The target is an OmpA family protein from Pseudomonadota.

Target sequence: MGKVFFEVGSSALPADATAAVNTAAEFLKGKSDAKLDLTGYTDKSGDVEKNLELAKERAKAVREALKAAGVPEDRINMKPPVSITGSGDNAEARRVELNPAS

Starting minibinder: SNEEIDELLEALAEAGAGTEAGRRARRIYEIRKLPRIIEIYMELAIESNFSEEDLRFARRKINEAIREIIRIIREAQ

Here is the predicted structure of the unmutated complex.
């Protein structure tokens, strides 16, 4: 549904997050019983605790933006962070995904 | 602050690499981090509607952290 990519070491919402947030909010407006899953991603390398904390904070930042866009909190699910195994510099490990809940 | 304590422990472990004091500092540093991992998964589970799959995943991660704590304790003996 949408992806928000963060800067290294930051949980500050990037300026281009607005598009993903608005798309998800419009999806929810069109389906009164729909919910949204927020999944933060982490790098398997480095400090596991610090990376998990960052993934949690990033997902919370997206949640707050959705609430500001009019999405009720009870339609937003916070999913457990997902560690990805990859090589090199990986922007995918600095993202929050917004997906329709099943 | 907890960040200052963690930085001190990491520095002591590095400065004392290969010594008992350095190994003790490393073990303390590691064991302080593991409970926070458990807390993060519990916080998310309480704040949101975890599916059964999500709960199984969180349980695995919590169990991994607990096993690591036990490993560290046993190594200290």
């Amino acid at each position: 549904m949408g992806k928000v990519f963060f800067e290294v070491g930051s949980s500050a919402l990037p300026a281009d997050a607005t598009a993903a947030v608005n798309t998800a909010a419009e999806f929810l407006k069109g389906k009164s019983d729909a919910k949204l899953d927020l999944t933060g991603y982490t790098d398997k390398s480095g400090d596991v605790e610090k990376n998990l904390e960052l993934a949690k904070e990033r997902a919370k930042a997206v949640r707050e933006a959705l609430k500001a866009a009019g999405v009720p909190e009870d339609r937003i699910n916070m999913k457990p962070p997902v560690s990805i195994t990859g090589s090199g510099d990986n922007a995918e490990a600095r993202r929050v995904e917004l997906n329709p809940a099943s | 602050s907890n960040e200052e304590i963690d930085e001190l422990l990491e520095a002591l472990a590095e400065a004392g690499a290969g010594t008992e004091a350095g190994r003790r500092a490393r073990r303390i540093y590691e064991i302080r981090k593991l409970p926070r991992i458990i807390e993060i998964y519990m916080e998310l589970a309480i704040e949101s509607n975890f599916s059964e799959e999500d709960l199984r995943f969180a349980r695995r991660k919590i169990n991994e952290a607990i096993r690591e704590i036990i490993r560290i304790i046993r190594e200290a003996q």

All structures and binding outcomes here are computed predictions, not laboratory measurements.

## Round 1

L44V+F50Q alters the binder's Leu44, which lies against target Lys56, Met78 and Pro81, and Phe50, which rests on target Pro80. True or false: predicted binding stays about equal?

Prediction: False; it worsens, and no reliable complex emerges. Shorter valine and polar glutamine probably cover this nonpolar patch poorly.

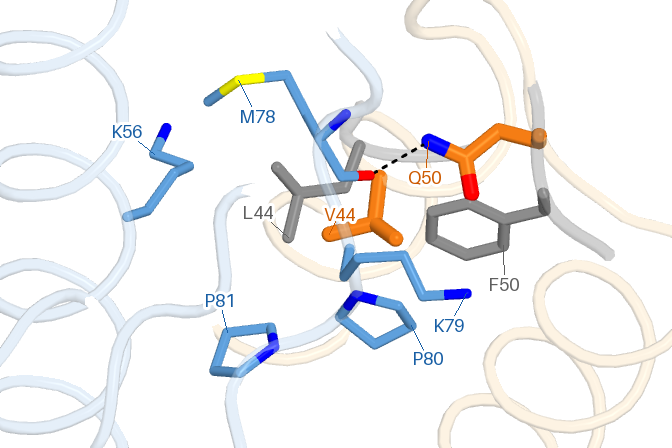
L44V+F50Q near target Lys56 and Met78 to Pro81, with old side chains gray, new ones orange and target residues blue. Only one of the repeated predictions is pictured each time, with dashes for its possible hydrogen bonds; a bond that most other predictions lack is treated as absent in the text.

## Round 2

The binder's Tyr29 hydrogen-bonds to target Asp47, and its Glu43 forms a salt bridge with target Lys56. Would Y29F+E43H disrupt modelled binding?

Prediction: Yes, binding suffers. Neither replacement keeps steady contact, plausibly because phenylalanine lacks the hydroxyl and histidine the negative charge.

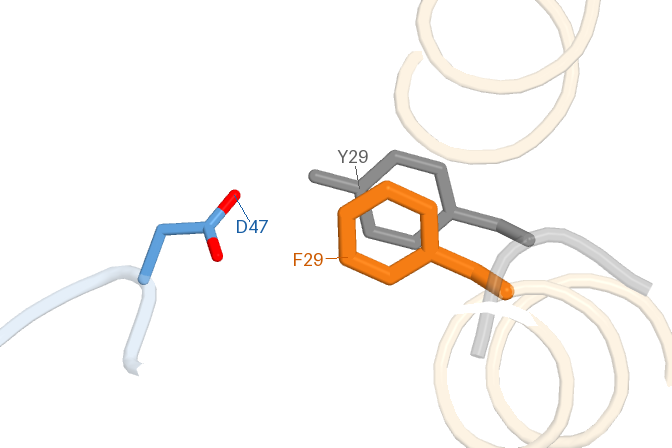
Y29F beside target Asp47.

## Round 3

The binder's Arg36 touches target Glu49 and pairs with Glu53, its Tyr41 meets target Leu52 and Pro80, and its Arg74 has no steady partner. Could R36G+Y41F+R74E tighten the predicted hold?

Prediction: No, the hold is far looser. With no dependable pose, the contacts cannot show which mutation matters.

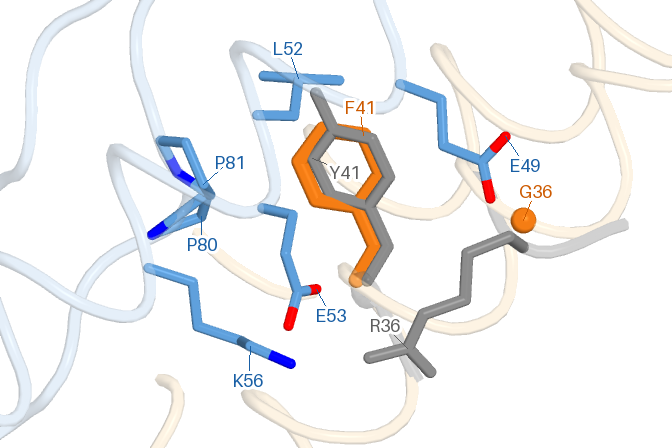
Y41F and R36G near target Glu49, Leu52, Glu53 and Pro80.

## Round 4

Binder Ile40 sits against target Leu52 and Glu53, while binder Asn49 grazes target Lys35 and Asn77. Does I40W+N49Y gain or lose predicted affinity?

Prediction: It loses a great deal, and its placement becomes uncertain. Tryptophan may be too bulky between the helices, though the tyrosine could contribute.

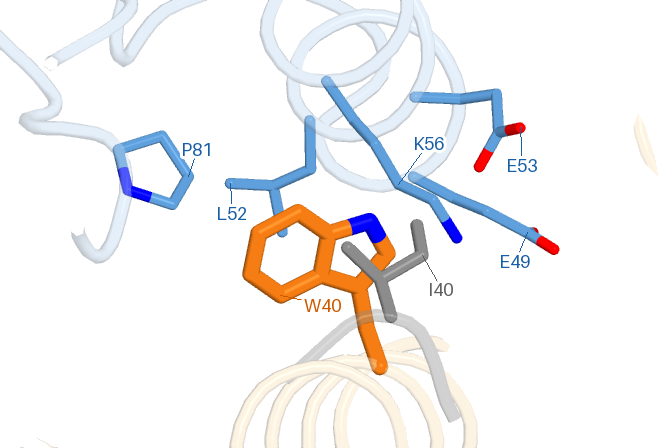
I40W near target Leu52 and Glu53.

## Round 5

E14D+Y41F+S51T changes the binder's Glu14, which has no steady contact, Tyr41, on target Leu52 and Pro80, and Ser51, which brushes target Lys79. Keep, cut or indifferent?

Prediction: Keep; binding improves, making this the best design so far. Phe41 retains tyrosine's contacts and adds target Pro81, while Asp14 and Thr51 have no steady partners. A ring without a hydroxyl may suit this nonpolar surface, though its effect is not isolated. Binder Arg36 also switches its salt bridge from target Glu53 to Glu49.

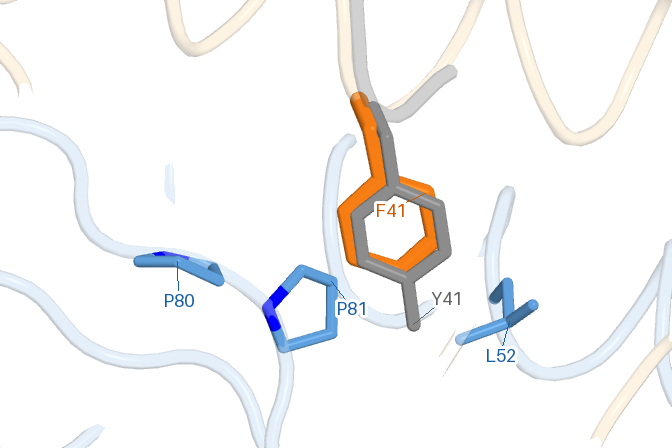
Y41F with target Leu52, Pro80 and Pro81.

## Round 6

In the binder's second helix, Pro35 makes no steady target contact and Arg36 pairs with target Glu49. With P35M+R36G, is binding predicted to drop?

Prediction: No, it rises, and both mutations join the best design so far. Met35 has no steady partner and Gly36 hardly reaches target Glu49, but binder Lys33 regains a salt bridge to that glutamate and binder Ile37 regains target Val48. Removing proline may steady the helix, or removing arginine may make room for Lys33.

Both R36G and Y41F have now appeared in improved designs, casting suspicion on R74E in round 3, although the surrounding sequence differed.

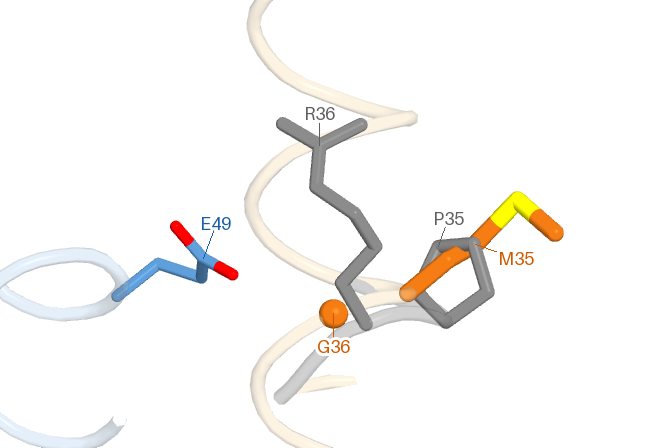
R36G and P35M near target Glu49.

## Round 7

Binder Glu43 now forms salt bridges with target Lys56 and Lys60, and binder Asn49 hydrogen-bonds to target Asn77. True or false: E43H+N49Y leaves predicted binding about equal?

Prediction: False; it worsens. Tyr49 lies against Asn77 and makes a backbone hydrogen bond to it, but His43 loses the lysines. As in round 2, the missing charge is a likely cause.

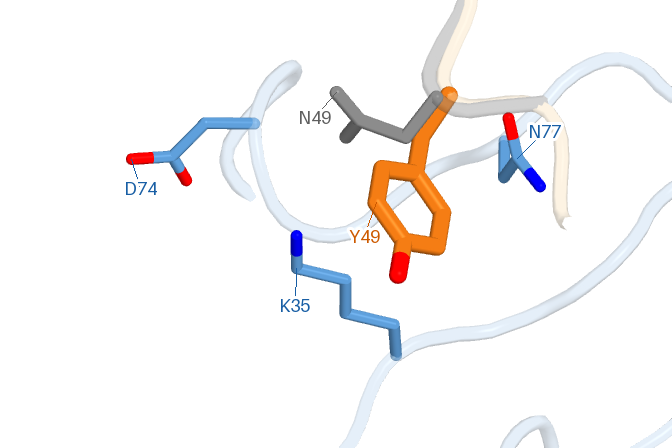
N49Y near target Lys35, Asp74 and Asn77.

## Round 8

The binder's Asn2, Ala25 and Asn63 have no steady contact with the target. Would N2E+A25Y+N63L disrupt modelled binding?

Prediction: No, binding looks undisturbed. The replacements also stay off the interface, which probably explains it. They are not carried forward.

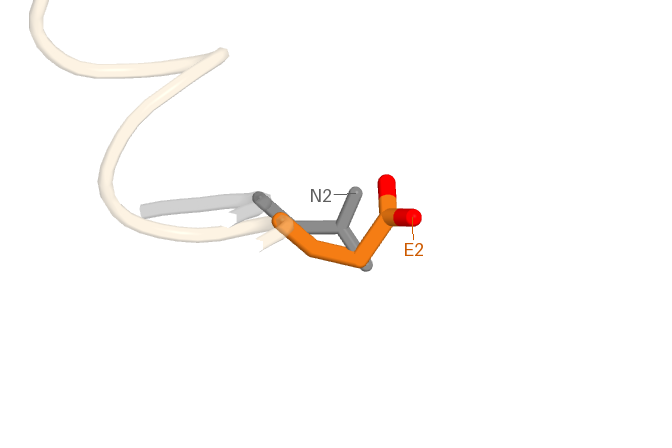
N2E, with no target residue close enough to draw.

## Round 9

Binder Lys33 pairs with target Asp47 and Glu49, which binder Tyr29 and Gly36, respectively, only skim. Could Y29N+K33R+G36Y tighten the predicted hold?

Prediction: No, it loosens greatly. Tyr36 meets target Glu49 and hydrogen-bonds to Glu53, but Arg33 keeps only Glu49 and Asn29 has no steady partner. Losing Asp47 may outweigh the new contacts.

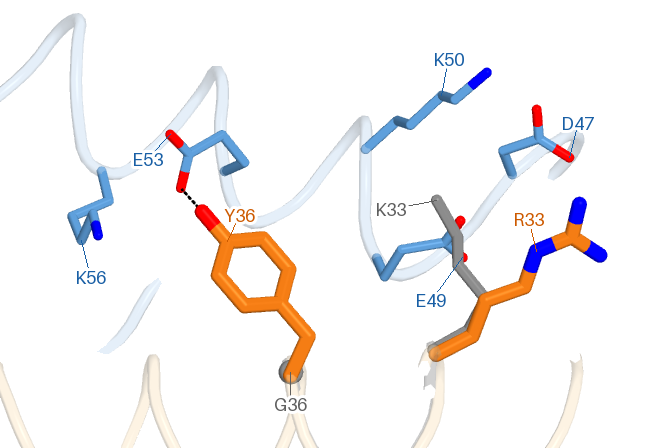
K33R and G36Y near target Asp47, Glu49 and Glu53.

## Round 10

Binder Phe41 covers target Leu52, Pro80 and Pro81, and binder Glu43 pairs with target Lys56 and Lys60. Does F41M+E43I gain or lose predicted affinity?

Prediction: It loses heavily, leaving no trustworthy pose. Flexible methionine may be a poor substitute for a flat ring, and isoleucine cannot form salt bridges.

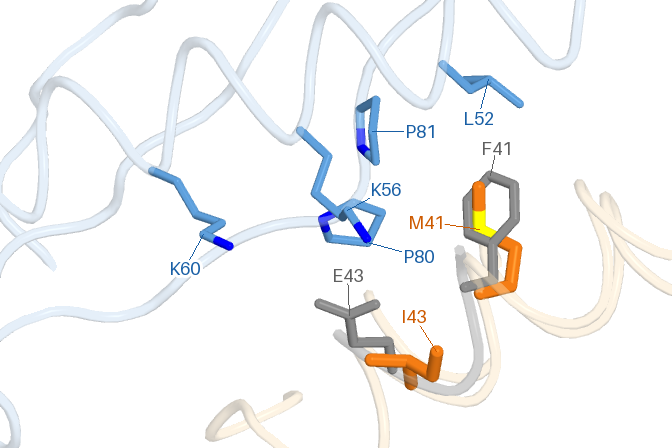
F41M and E43I near target Leu52, Lys56, Lys60, Pro80 and Pro81.

## Round 11

F50W+N63L replaces the binder's Phe50, a loop residue on target Pro80, and Asn63, which is off the interface. Keep, cut or indifferent?

Prediction: Indifferent; binding is flat, and the variant is set aside. Trp50 keeps Pro80, adds target Lys79 and hydrogen-bonds to the backbone of target Met78, while Leu63 stays clear. Binder Phe41 loses target Leu52, perhaps offsetting those gains.

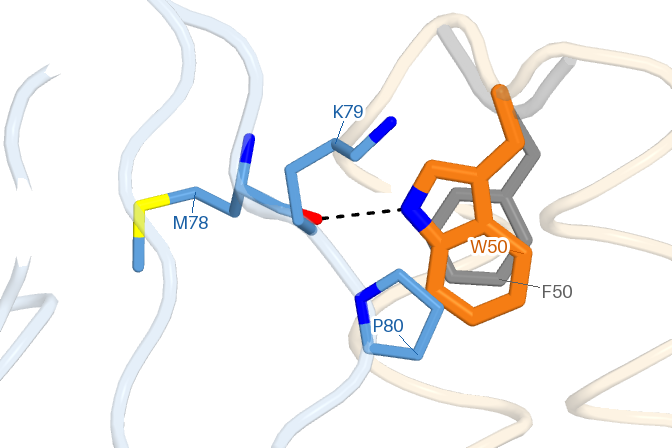
F50W with target Met78, Lys79 and Pro80.

## Round 12

None of the binder's Asn2, Glu4 and Met42 touches the target steadily. With N2E+E4A+M42L, is binding predicted to drop?

Prediction: No, it stays level, and the mutations are not retained. The new residues find no partners either, so the interface probably feels little change.

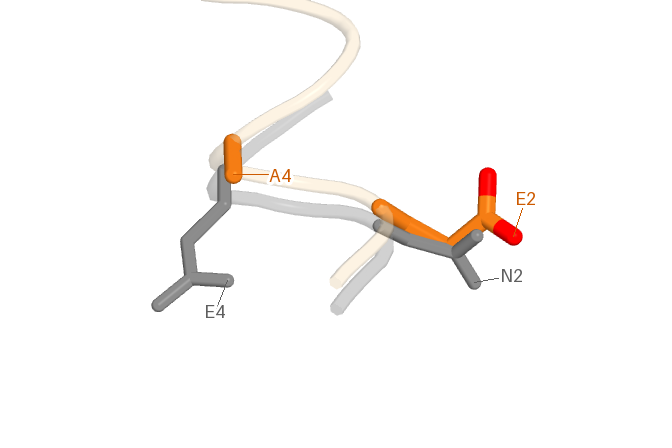
N2E and E4A, with no target residue close enough to draw.

## Round 13

Binder Gly36 just brushes target Glu49, while binder Glu43 engages target Lys56 and Lys60. True or false: G36N+E43Q leaves predicted binding about equal?

Prediction: False; it is far worse. Asn36 hydrogen-bonds to Glu49, but Gln43 has no steady contact, and binder Ile37 and Leu44 lose target Val48 and Lys56, respectively. Glutamine resembles glutamate in shape, which points to charge, though Asn36 may also shift the helix.

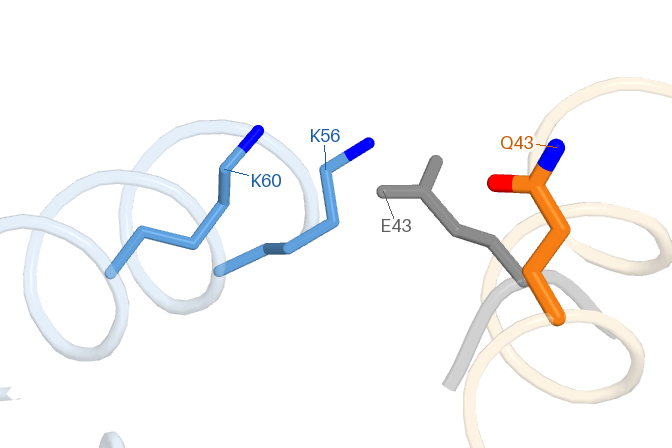
E43Q near target Lys56 and Lys60.

## Round 14

Binder Ile40 rests on target Leu52 and Glu53, and binder Phe50 on target Pro80. Would I40K+F50P disrupt modelled binding?

Prediction: Yes, severely, with no credible complex. Lysine puts a charge beside nonpolar Leu52, while proline removes an aromatic ring and constrains the loop. Either could be responsible.

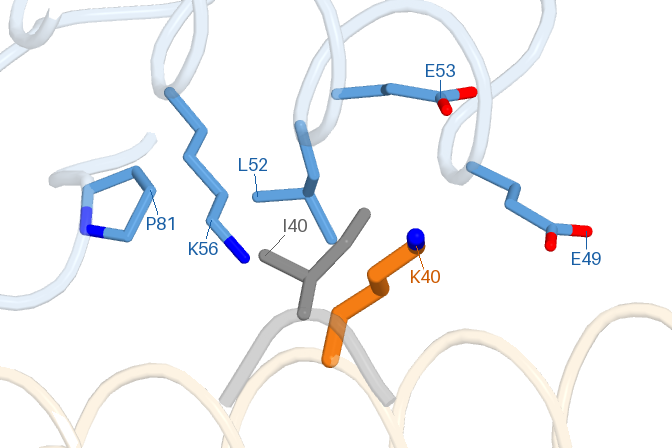
I40K near target Leu52 and Glu53.

## Round 15

Binder Ile37 touches target Val48, Glu49 and Leu52. Binder Asp54 lies against target Pro80 and forms a salt bridge with Lys79. Could I37M+D54S tighten the predicted hold?

Prediction: No, it is much looser. Met37 keeps isoleucine's partners, but Ser54 only grazes target Met78 and Pro80, and binder Phe41 slips off target Pro80 and Pro81. Asp54 may help position this end of the interface; a new salt bridge from binder Glu53 to Lys79 apparently cannot compensate.

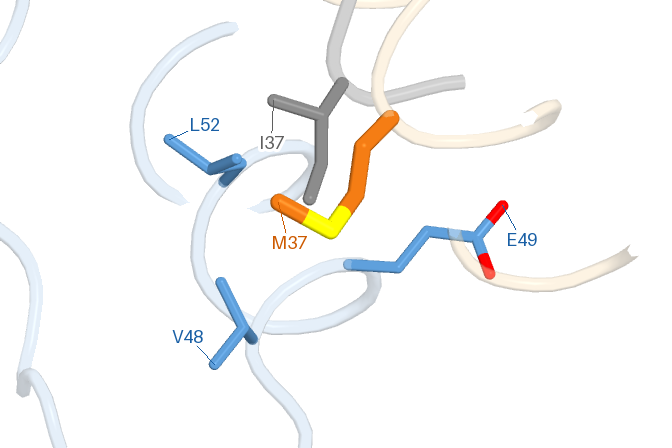
I37M with target Val48, Glu49 and Leu52.

## Round 16

The binder's Ala17, Ala25 and Asn63 lack steady target contacts. Does A17E+A25Y+N63L gain or lose predicted affinity?

Prediction: Neither; affinity is about unchanged, presumably because the replacements also miss the target. They are not kept.

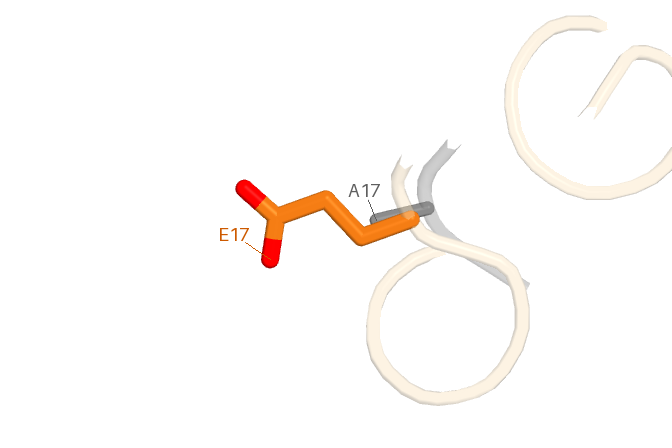
A17E, with no target residue close enough to draw.

## What this target wants

The best design overall comes from round 6 and carries E14D+P35M+R36G+Y41F+S51T. It is predicted to bind far better than the start, with a confidently modelled interface.

Final sequence: SNEEIDELLEALADAGAGTEAGRRARRIYEIRKLMGIIEIFMELAIESNFTEEDLRFARRKINEAIREIIRIIREAQ

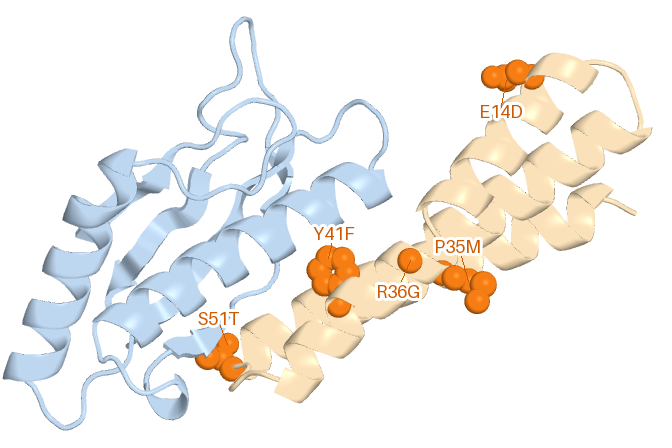
The final complex, with the target pale blue, the binder pale orange and side chains that differ from the start as orange spheres.

The predictions favor a nonpolar center. The binder's Ile37, Ile40 and Leu44 follow the target helix from Val48 through Leu52 to Lys56, while its Phe41, Phe50 and Phe57 gather around target Pro80. Tryptophan appears tolerated at position 50.

Around that center, they favor complementary charges: binder Lys33 for target Asp47 and Glu49, binder Glu43 for target Lys56 and Lys60, and binder Asp54 for target Lys79. The binder's small polar Ser48 and Asn49 hydrogen-bond to the target's Met78 backbone and Asn77, respectively.

The predictions disfavor removing the charge at binder position 43 or 54, putting tryptophan or lysine at 40, and giving up the ring at 41 or 50. Extra contacts from position 36 bring no evident benefit, nor do the changes away from the interface in rounds 8, 12 and 16. Because every round combines mutations, these preferences remain inferences.